# Side-chain changes in a minibinder against a bacterial phosphoribohydrolase

A phenylalanine flanked by acidic residues marks a largely helical site on the target, a bacterial cytokinin riboside 5'-monophosphate phosphoribohydrolase. A 65-residue minibinder lays two helices across this site. All structures and binding outcomes here are computed predictions, with no experimental measurements behind them.

Target sequence: MRVTAFTGAAEGRSEVYRDAVEAFGGHLAKAGVEVVYGGGRVGLMGVLADATLAAGGTVIGVIPQSLVDAEVAHTGLTELIVVETMHERKATMARLGDAFVALPGGTGTLDELFEAWTWQQLGLHDKPVALLNPAGFWDPLLAALEHMRAAGFVRPAARLPVAGDADEFLRLVWPTPAGDATGR

Starting design: SKSRYEEMIEALEEMIRDLEEFMKENPDDEVFQFIARAMLQVTKRILKEFKELLEEEEAAEGEDQ

Folding the sequences together gives this model.
Amino acid sequence: MRVTAFTGAAEGRSEVYRDAVEAFGGHLAKAGVEVVYGGGRVGLMGVLADATLAAGGTVIGVIPQSLVDAEVAHTGLTELIVVETMHERKATMARLGDAFVALPGGTGTLDELFEAWTWQQLGLHDKPVALLNPAGFWDPLLAALEHMRAAGFVRPAARLPVAGDADEFLRLVWPTPAGDATGR
Amino acid sequence: SKSRYEEMIEALEEMIRDLEEFMKENPDDEVFQFIARAMLQVTKRILKEFKELLEEEEAAEGEDQ
Repeated sequence: MRVTAFTGAAEGRSEVYRDAVEAFGGHLAKAGVEVVYGGGRVGLMGVLADATLAAGGTVIGVIPQSLVDAEVAHTGLTELIVVETMHERKATMARLGDAFVALPGGTGTLDELFEAWTWQQLGLHDKPVALLNPAGFWDPLLAALEHMRAAGFVRPAARLPVAGDADEFLRLVWPTPAGDATGR
Repeated sequence: SKSRYEEMIEALEEMIRDLEEFMKENPDDEVFQFIARAMLQVTKRILKEFKELLEEEEAAEGEDQ
């Protein structure tokens, strides 16, 4: 299984975000889940990649040539795919992953999340799209989305599942074998 | 009758109208405005991409006639 992760180019002001991202990467690695991400070394991107690699996991980065210097392309990854455009970056990241997760981050993370989620709503893919919500980071987003849903601007079937940790996230997105469905 | 791109364009245009209307109804909610503006930017970008794909599809169909 491969998870495409979106996260910030900064670490934020609290250690809780870094700690949650470290635990997330380490847990995915131990579960044998591969990580696809933006390929940079800055901020929480670097934290995710380093924690996953340190736990023996596989990390695939996708970075456009124009951002190699600005995002400090990570040279220690299992694989770094250099593409020509941001469009190719997003398309490649989406193709390689079986599910999407947004970790804490800024406007760029929100942009990537909304793009993947809008594609799902349009039926361009049926891959899970979820949030990792340490310390309620995404609560203002969730409140805004619920307001839109209640007013009829978000389809009732359009869901953005929320996980508190990696174990809950994997339960949300991991395929369940036929004849052994479980509520865990 | 409609191509898949035309259907997606219509859905995206409806989403844009709904977001813009909702932003007008909530002018003083700064968090909501920020989030809705981010959604609007993404939705408009995807709309432009599908309009370009529709143009390419129509040009290819004309060449095949």

In the starting model, binder helix 2 runs over target F114, the acidic D111 and E115, and a nonpolar stretch from L141 to M148. Helix 1 reaches from target L122 and L124 to target F153. Each variant is built on the running best, initially the starting design, and compared with it. Residues belong to the binder unless identified as the target's.

## L19F+A38V+I46F

L19 in helix 1 rests on target M148. In helix 2, A38 meets target L110 and F114, and I46 meets target E115 and T118. The L19F+A38V+I46F form is predicted to perform far worse than the running best. No reliable bound arrangement emerges. All three side chains grow, so crowding is plausible, but no single change can be blamed.

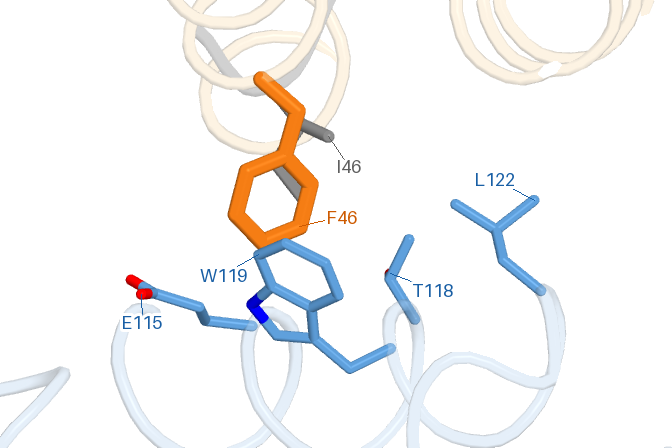
I46F beside target E115, T118, W119 and L122, with the old side chain gray, the new one orange and target residues blue. Each close-up shows one of several predicted models, with close polar atoms joined by dashes; a bond that most other predictions lack is treated as absent in the text.

## F32Y+I35R+Q41N

Along helix 2, F32 contacts target A144 and M148, I35 contacts target L141 and A144, and Q41 grazes target D111. In the prediction, F32Y+I35R+Q41N seems to strongly disfavor complex formation relative to the running best. The binder cannot be placed with confidence. Burying arginine's charge against nonpolar residues is a likely cost, although the other changes may contribute.

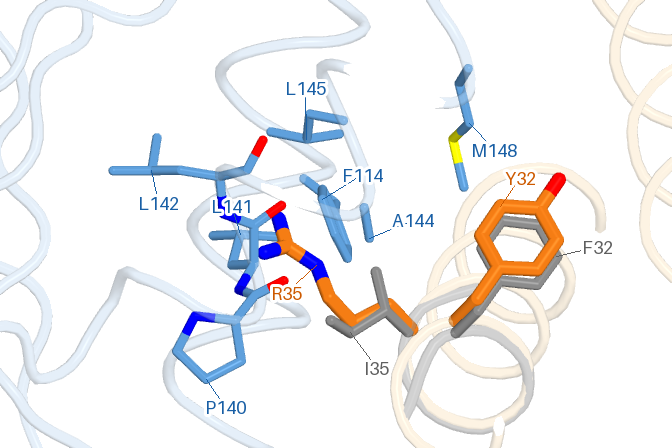
I35R and F32Y, overlaid on the earlier design's pose, near target F114, L141, A144 and M148.

## E49S

E49, in helix 2, lies close to the like charge of target E115. The computed verdict on E49S is that it destabilizes binding. S49 makes no lasting target contact. Removing a repulsion would ordinarily help, so the contacts do not explain the loss.

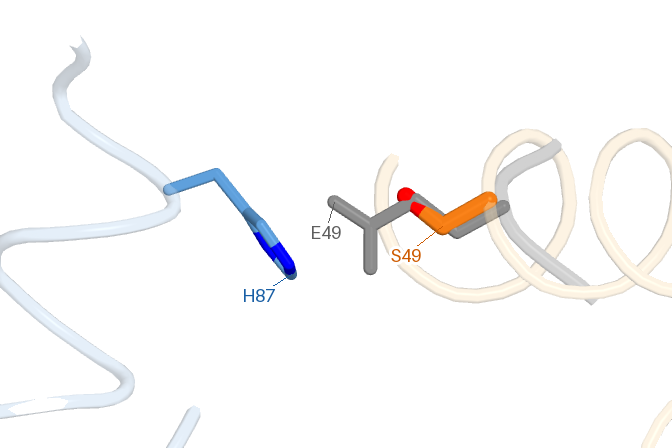
E49S shown with target H87.

## M15F

M15, in helix 1, only brushes target T118. The predicted affinity with M15F roughly equals that of the running best. F15 lightly touches target F153, while F34 gains contact with target L110 and F50 with target L122. Position 15 appears marginal to the interface with either side chain, and the change is not kept.

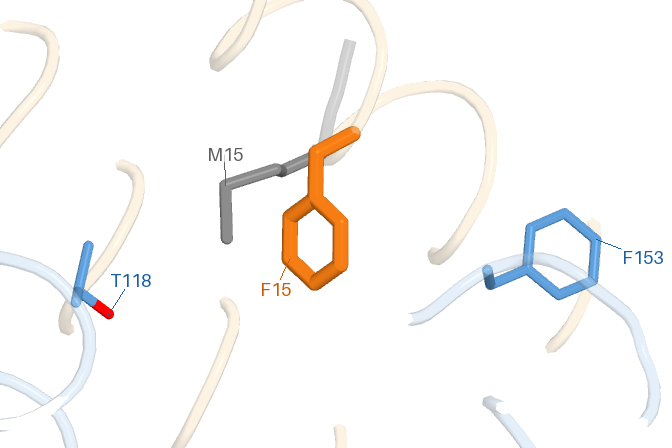
M15F shown with target T118 and F153.

## E49K

E49K reverses the charge of the helix 2 glutamate near target E115. The prediction flags a possible affinity loss. K49 forms no salt bridge or other steady target contact. F34 picks up target L110, but A38 loses that residue and I46 loses target E115. Since serine and lysine both fall short, glutamate may serve the binder's own structure, perhaps by pairing with nearby positive side chains.

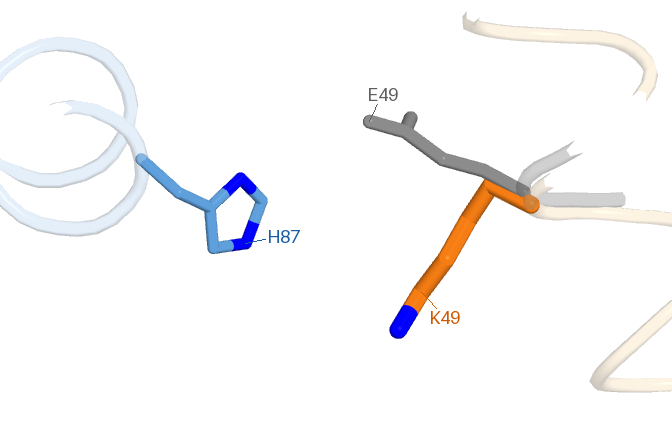
E49K shown with target H87.

## R45K

R45, in helix 2, forms salt bridges with target D111 and E115, close to the positive target K90. With R45K, modelled binding drops sharply. No dependable complex is found, although the charge is preserved. Arginine's broad guanidinium group can probably span the neighboring carboxylates in a way that lysine's shorter reach and single amine cannot.

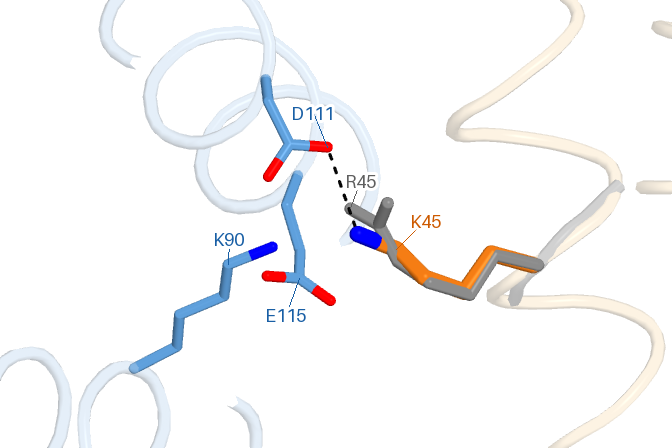
R45K among target K90, D111 and E115.

## V42I

V42, in the middle of helix 2, nestles against target D111, F114 and E115. The V42I form is expected to perform far worse than the running best. Its placement on the target is uncertain. Isoleucine adds just one carbon, which suggests that valine already fills the available space.

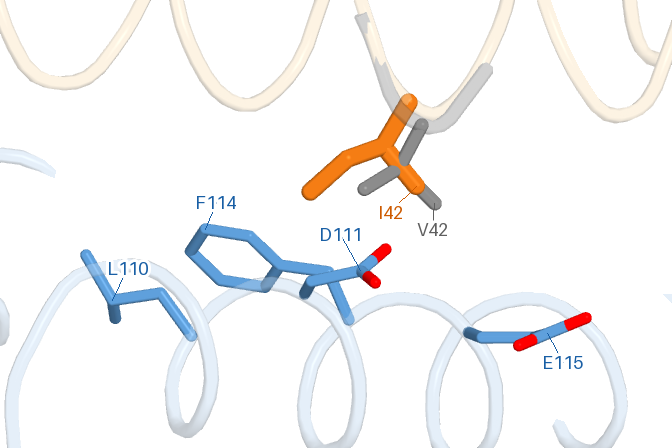
V42I beside target L110, D111, F114 and E115.

## R4A

R4, early in helix 1, donates a hydrogen bond to the backbone of target G123. Relative to the running best, R4A seems to disfavor the modelled complex. A4 has no stable partner on the target, and A38 loses contact with target L110. The long arginine may help tether this end of the helix.

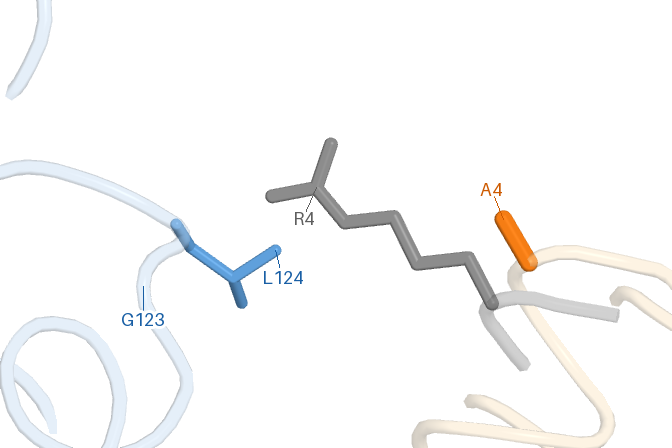
R4A near target G123 and L124.

## V31N

V31, near the start of helix 2, skims target P140. The computed verdict on V31N is roughly neutral for binding. N31 sits against target P140 and hydrogen-bonds to its backbone. The new bond may only repay the cost of stripping water from the amide, and valine stays.

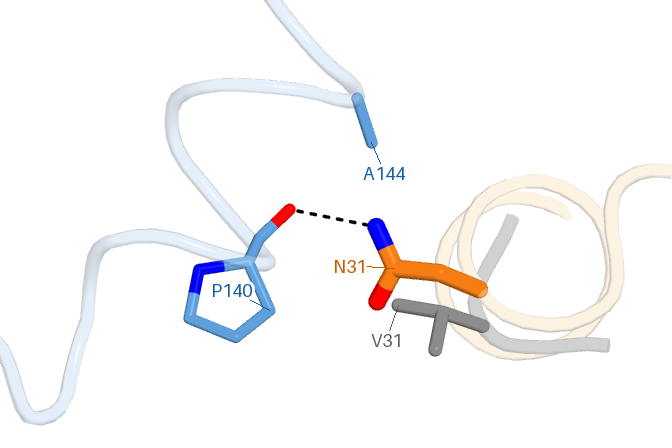
V31N near target P140 and A144.

## L12Y

L12, in helix 1, leans on target L122. The predicted affinity with L12Y trails that of the running best by a wide margin. The model settles on no trustworthy binding mode. Tyrosine's long, rigid ring and polar hydroxyl probably fit poorly into this contact between leucines.

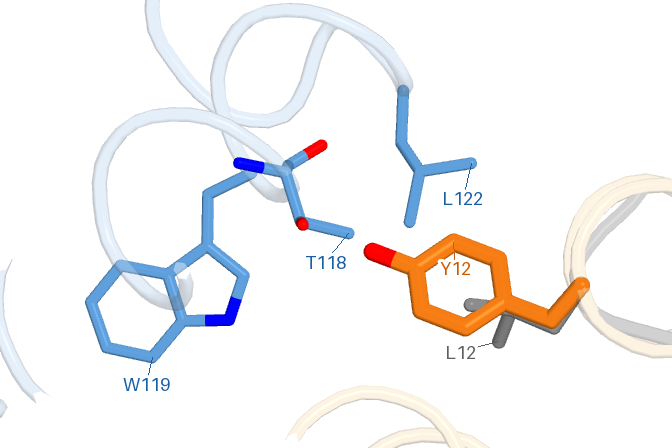
L12Y, overlaid on the earlier design's pose, near target T118, W119 and L122.

## M39A

M39 extends from helix 2 to target F114, L145 and M148. For M39A, the calculation points to a possible loss of affinity. A39 reaches only target F114, which I35 now also touches. The shorter side chain likely leaves a hydrophobic recess underfilled.

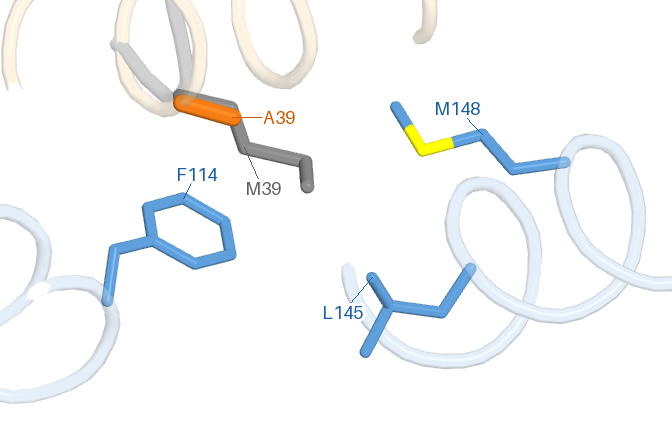
M39A facing target F114, L145 and M148.

## F34L+M39F+F50D

In helix 2, F34 lies on target T107, M39 on target F114, L145 and M148, and F50 on target L124. With F34L+M39F+F50D, predicted binding falls steeply. The complex is too uncertain to assign contacts. A rigid ring may not fit where methionine bends, and aspartate is a poor partner for leucine, but the three effects cannot be separated.

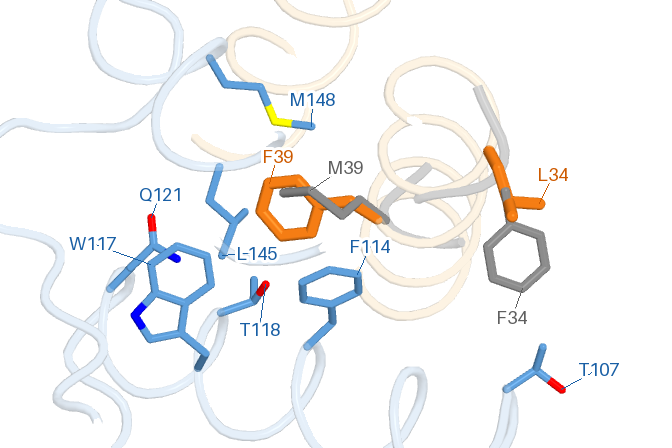
M39F and F34L near target T107, F114, W117, L145 and M148.

## M8N

M8, in helix 1, rests against target L124. The M8N form is predicted to perform better than the running best, and it is carried forward. N8 makes only glancing contact with target L122 and L124. A smaller polar residue may suit this edge of the interface, but the contacts do not account for the gain.

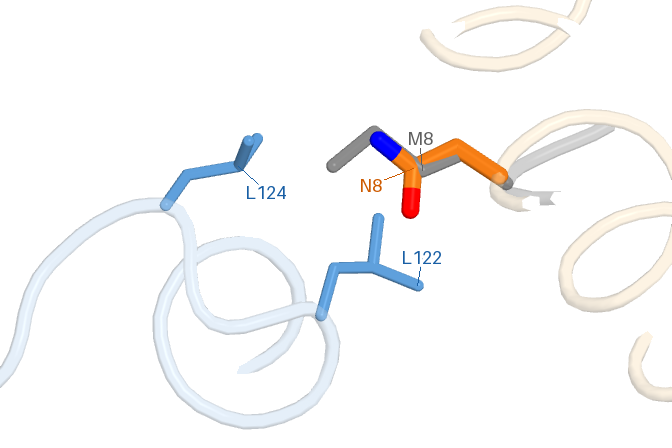
M8N beside target L122 and L124.

## I46R

I46, in helix 2, sits against target E115 and T118. Relative to the running best, which now carries M8N, I46R seems to strongly disfavor complex formation in the model. No credible docked structure results, despite the acidic partner nearby. Together with the earlier variant containing I46F, this suggests a preference for a compact aliphatic side chain.

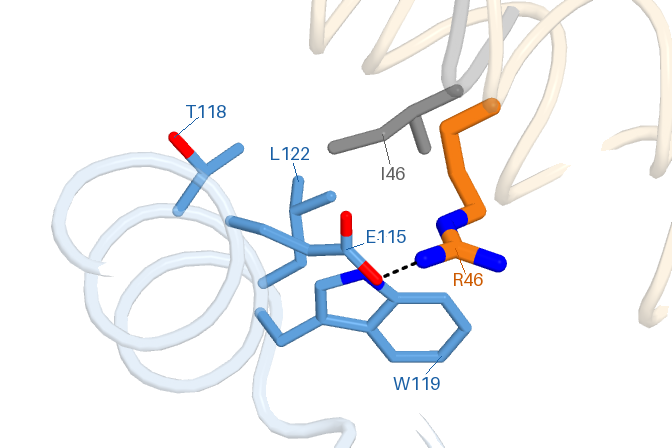
I46R beside target E115, T118, W119 and L122.

## D18N+Q41K+E58R

D18, in helix 1, lies against target F153, while Q41 and E58 in helix 2 have no persistent target contact in the running best. The predicted affinity with D18N+Q41K+E58R exceeds that of the running best, and all three changes are kept. N18 stays on target F153, K41 just reaches target D111, and R58 remains unengaged.

A neutral amide may be easier to hold against an aromatic ring, and a less negative binder may better suit the target's acidic patch. None of the changes is tested alone, so the gain belongs to the set.

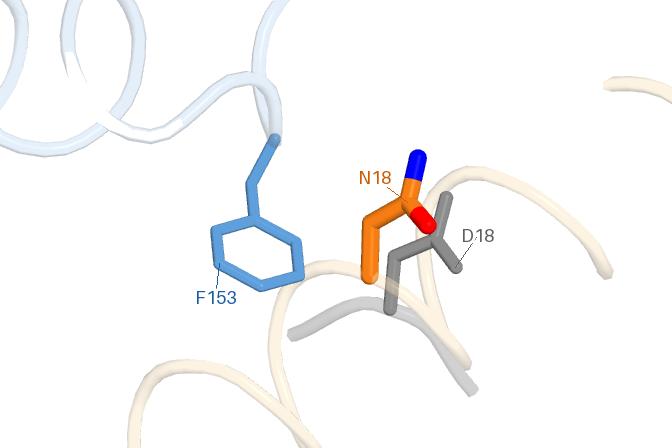
D18N beside target F153.

## F32D

F32, early in helix 2, covers target A144 and M148. The computed verdict on F32D is that it stabilizes binding, and it joins the running best. D32 hydrogen-bonds to target H147, while V31 settles onto target P140 and I35 gains target M148. The smaller residue may let the helix seat more closely while giving the histidine a polar partner.

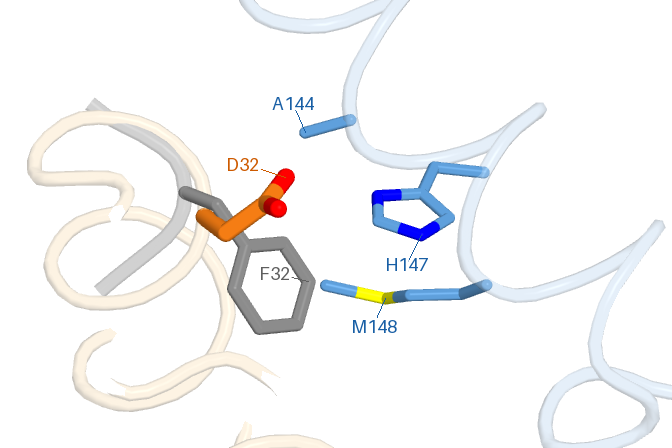
F32D near target A144, H147 and M148.

## N18W+E21F+R45W

N18 and E21 in helix 1 both contact target F153, and R45 in helix 2 bridges target D111 and E115. The prediction flags N18W+E21F+R45W for a possible large loss of affinity. No bound geometry is well supported. Tryptophan cannot form salt bridges, and R45K already points to a sensitive position, although the new rings on helix 1 may also crowd the interface.

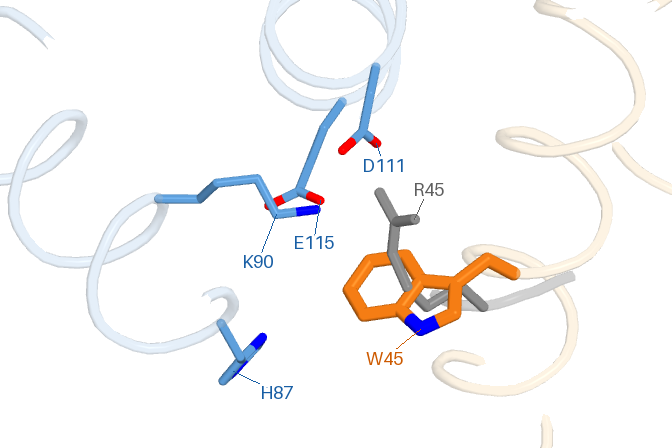
R45W among target H87, K90, D111 and E115.

## M8N+D18N+F32D+Q41K+E58R

The overall best design carries these five changes and is predicted to bind far better than the starting design. Its confidently modelled interface also includes a salt bridge from E14 to target R155 and a hydrogen bond from loop residue N26 to target H147.

Final design: SKSRYEENIEALEEMIRNLEEFMKENPDDEVDQFIARAMLKVTKRILKEFKELLEEERAAEGEDQ

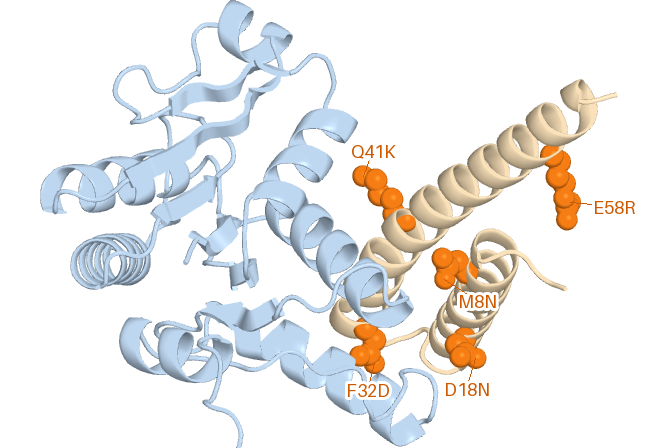
The whole final complex, with the target pale blue, the binder pale orange and side chains that differ from the start as orange spheres.

## What this target wants from a binder

The predictions favor a closely fitted helix 2, with arginine at 45 to engage target D111 and E115, valine at 42 against target F114, and isoleucine at 46 against target T118. They favor a long, flexible methionine at 39, reaching target L145 and M148, and on helix 1 a leucine at 12 against target L122. Nonpolar I35 and small A38 complete this core, although they are changed only in combinations.

Around the core, the predictions favor asparagine at 8, aspartate at 32 beside target H147, and N18, K41 and R58 as a group. They also favor keeping E49, despite its like-charged neighbor, and R4, although its hydrogen bond is not among the final contacts.

The changes to avoid, by these predictions, are extra bulk at 12, 42 or 46, truncation at 39, and replacement of R45, even by lysine. Added contacts at the margins, as with M15F and V31N, need not improve predicted binding.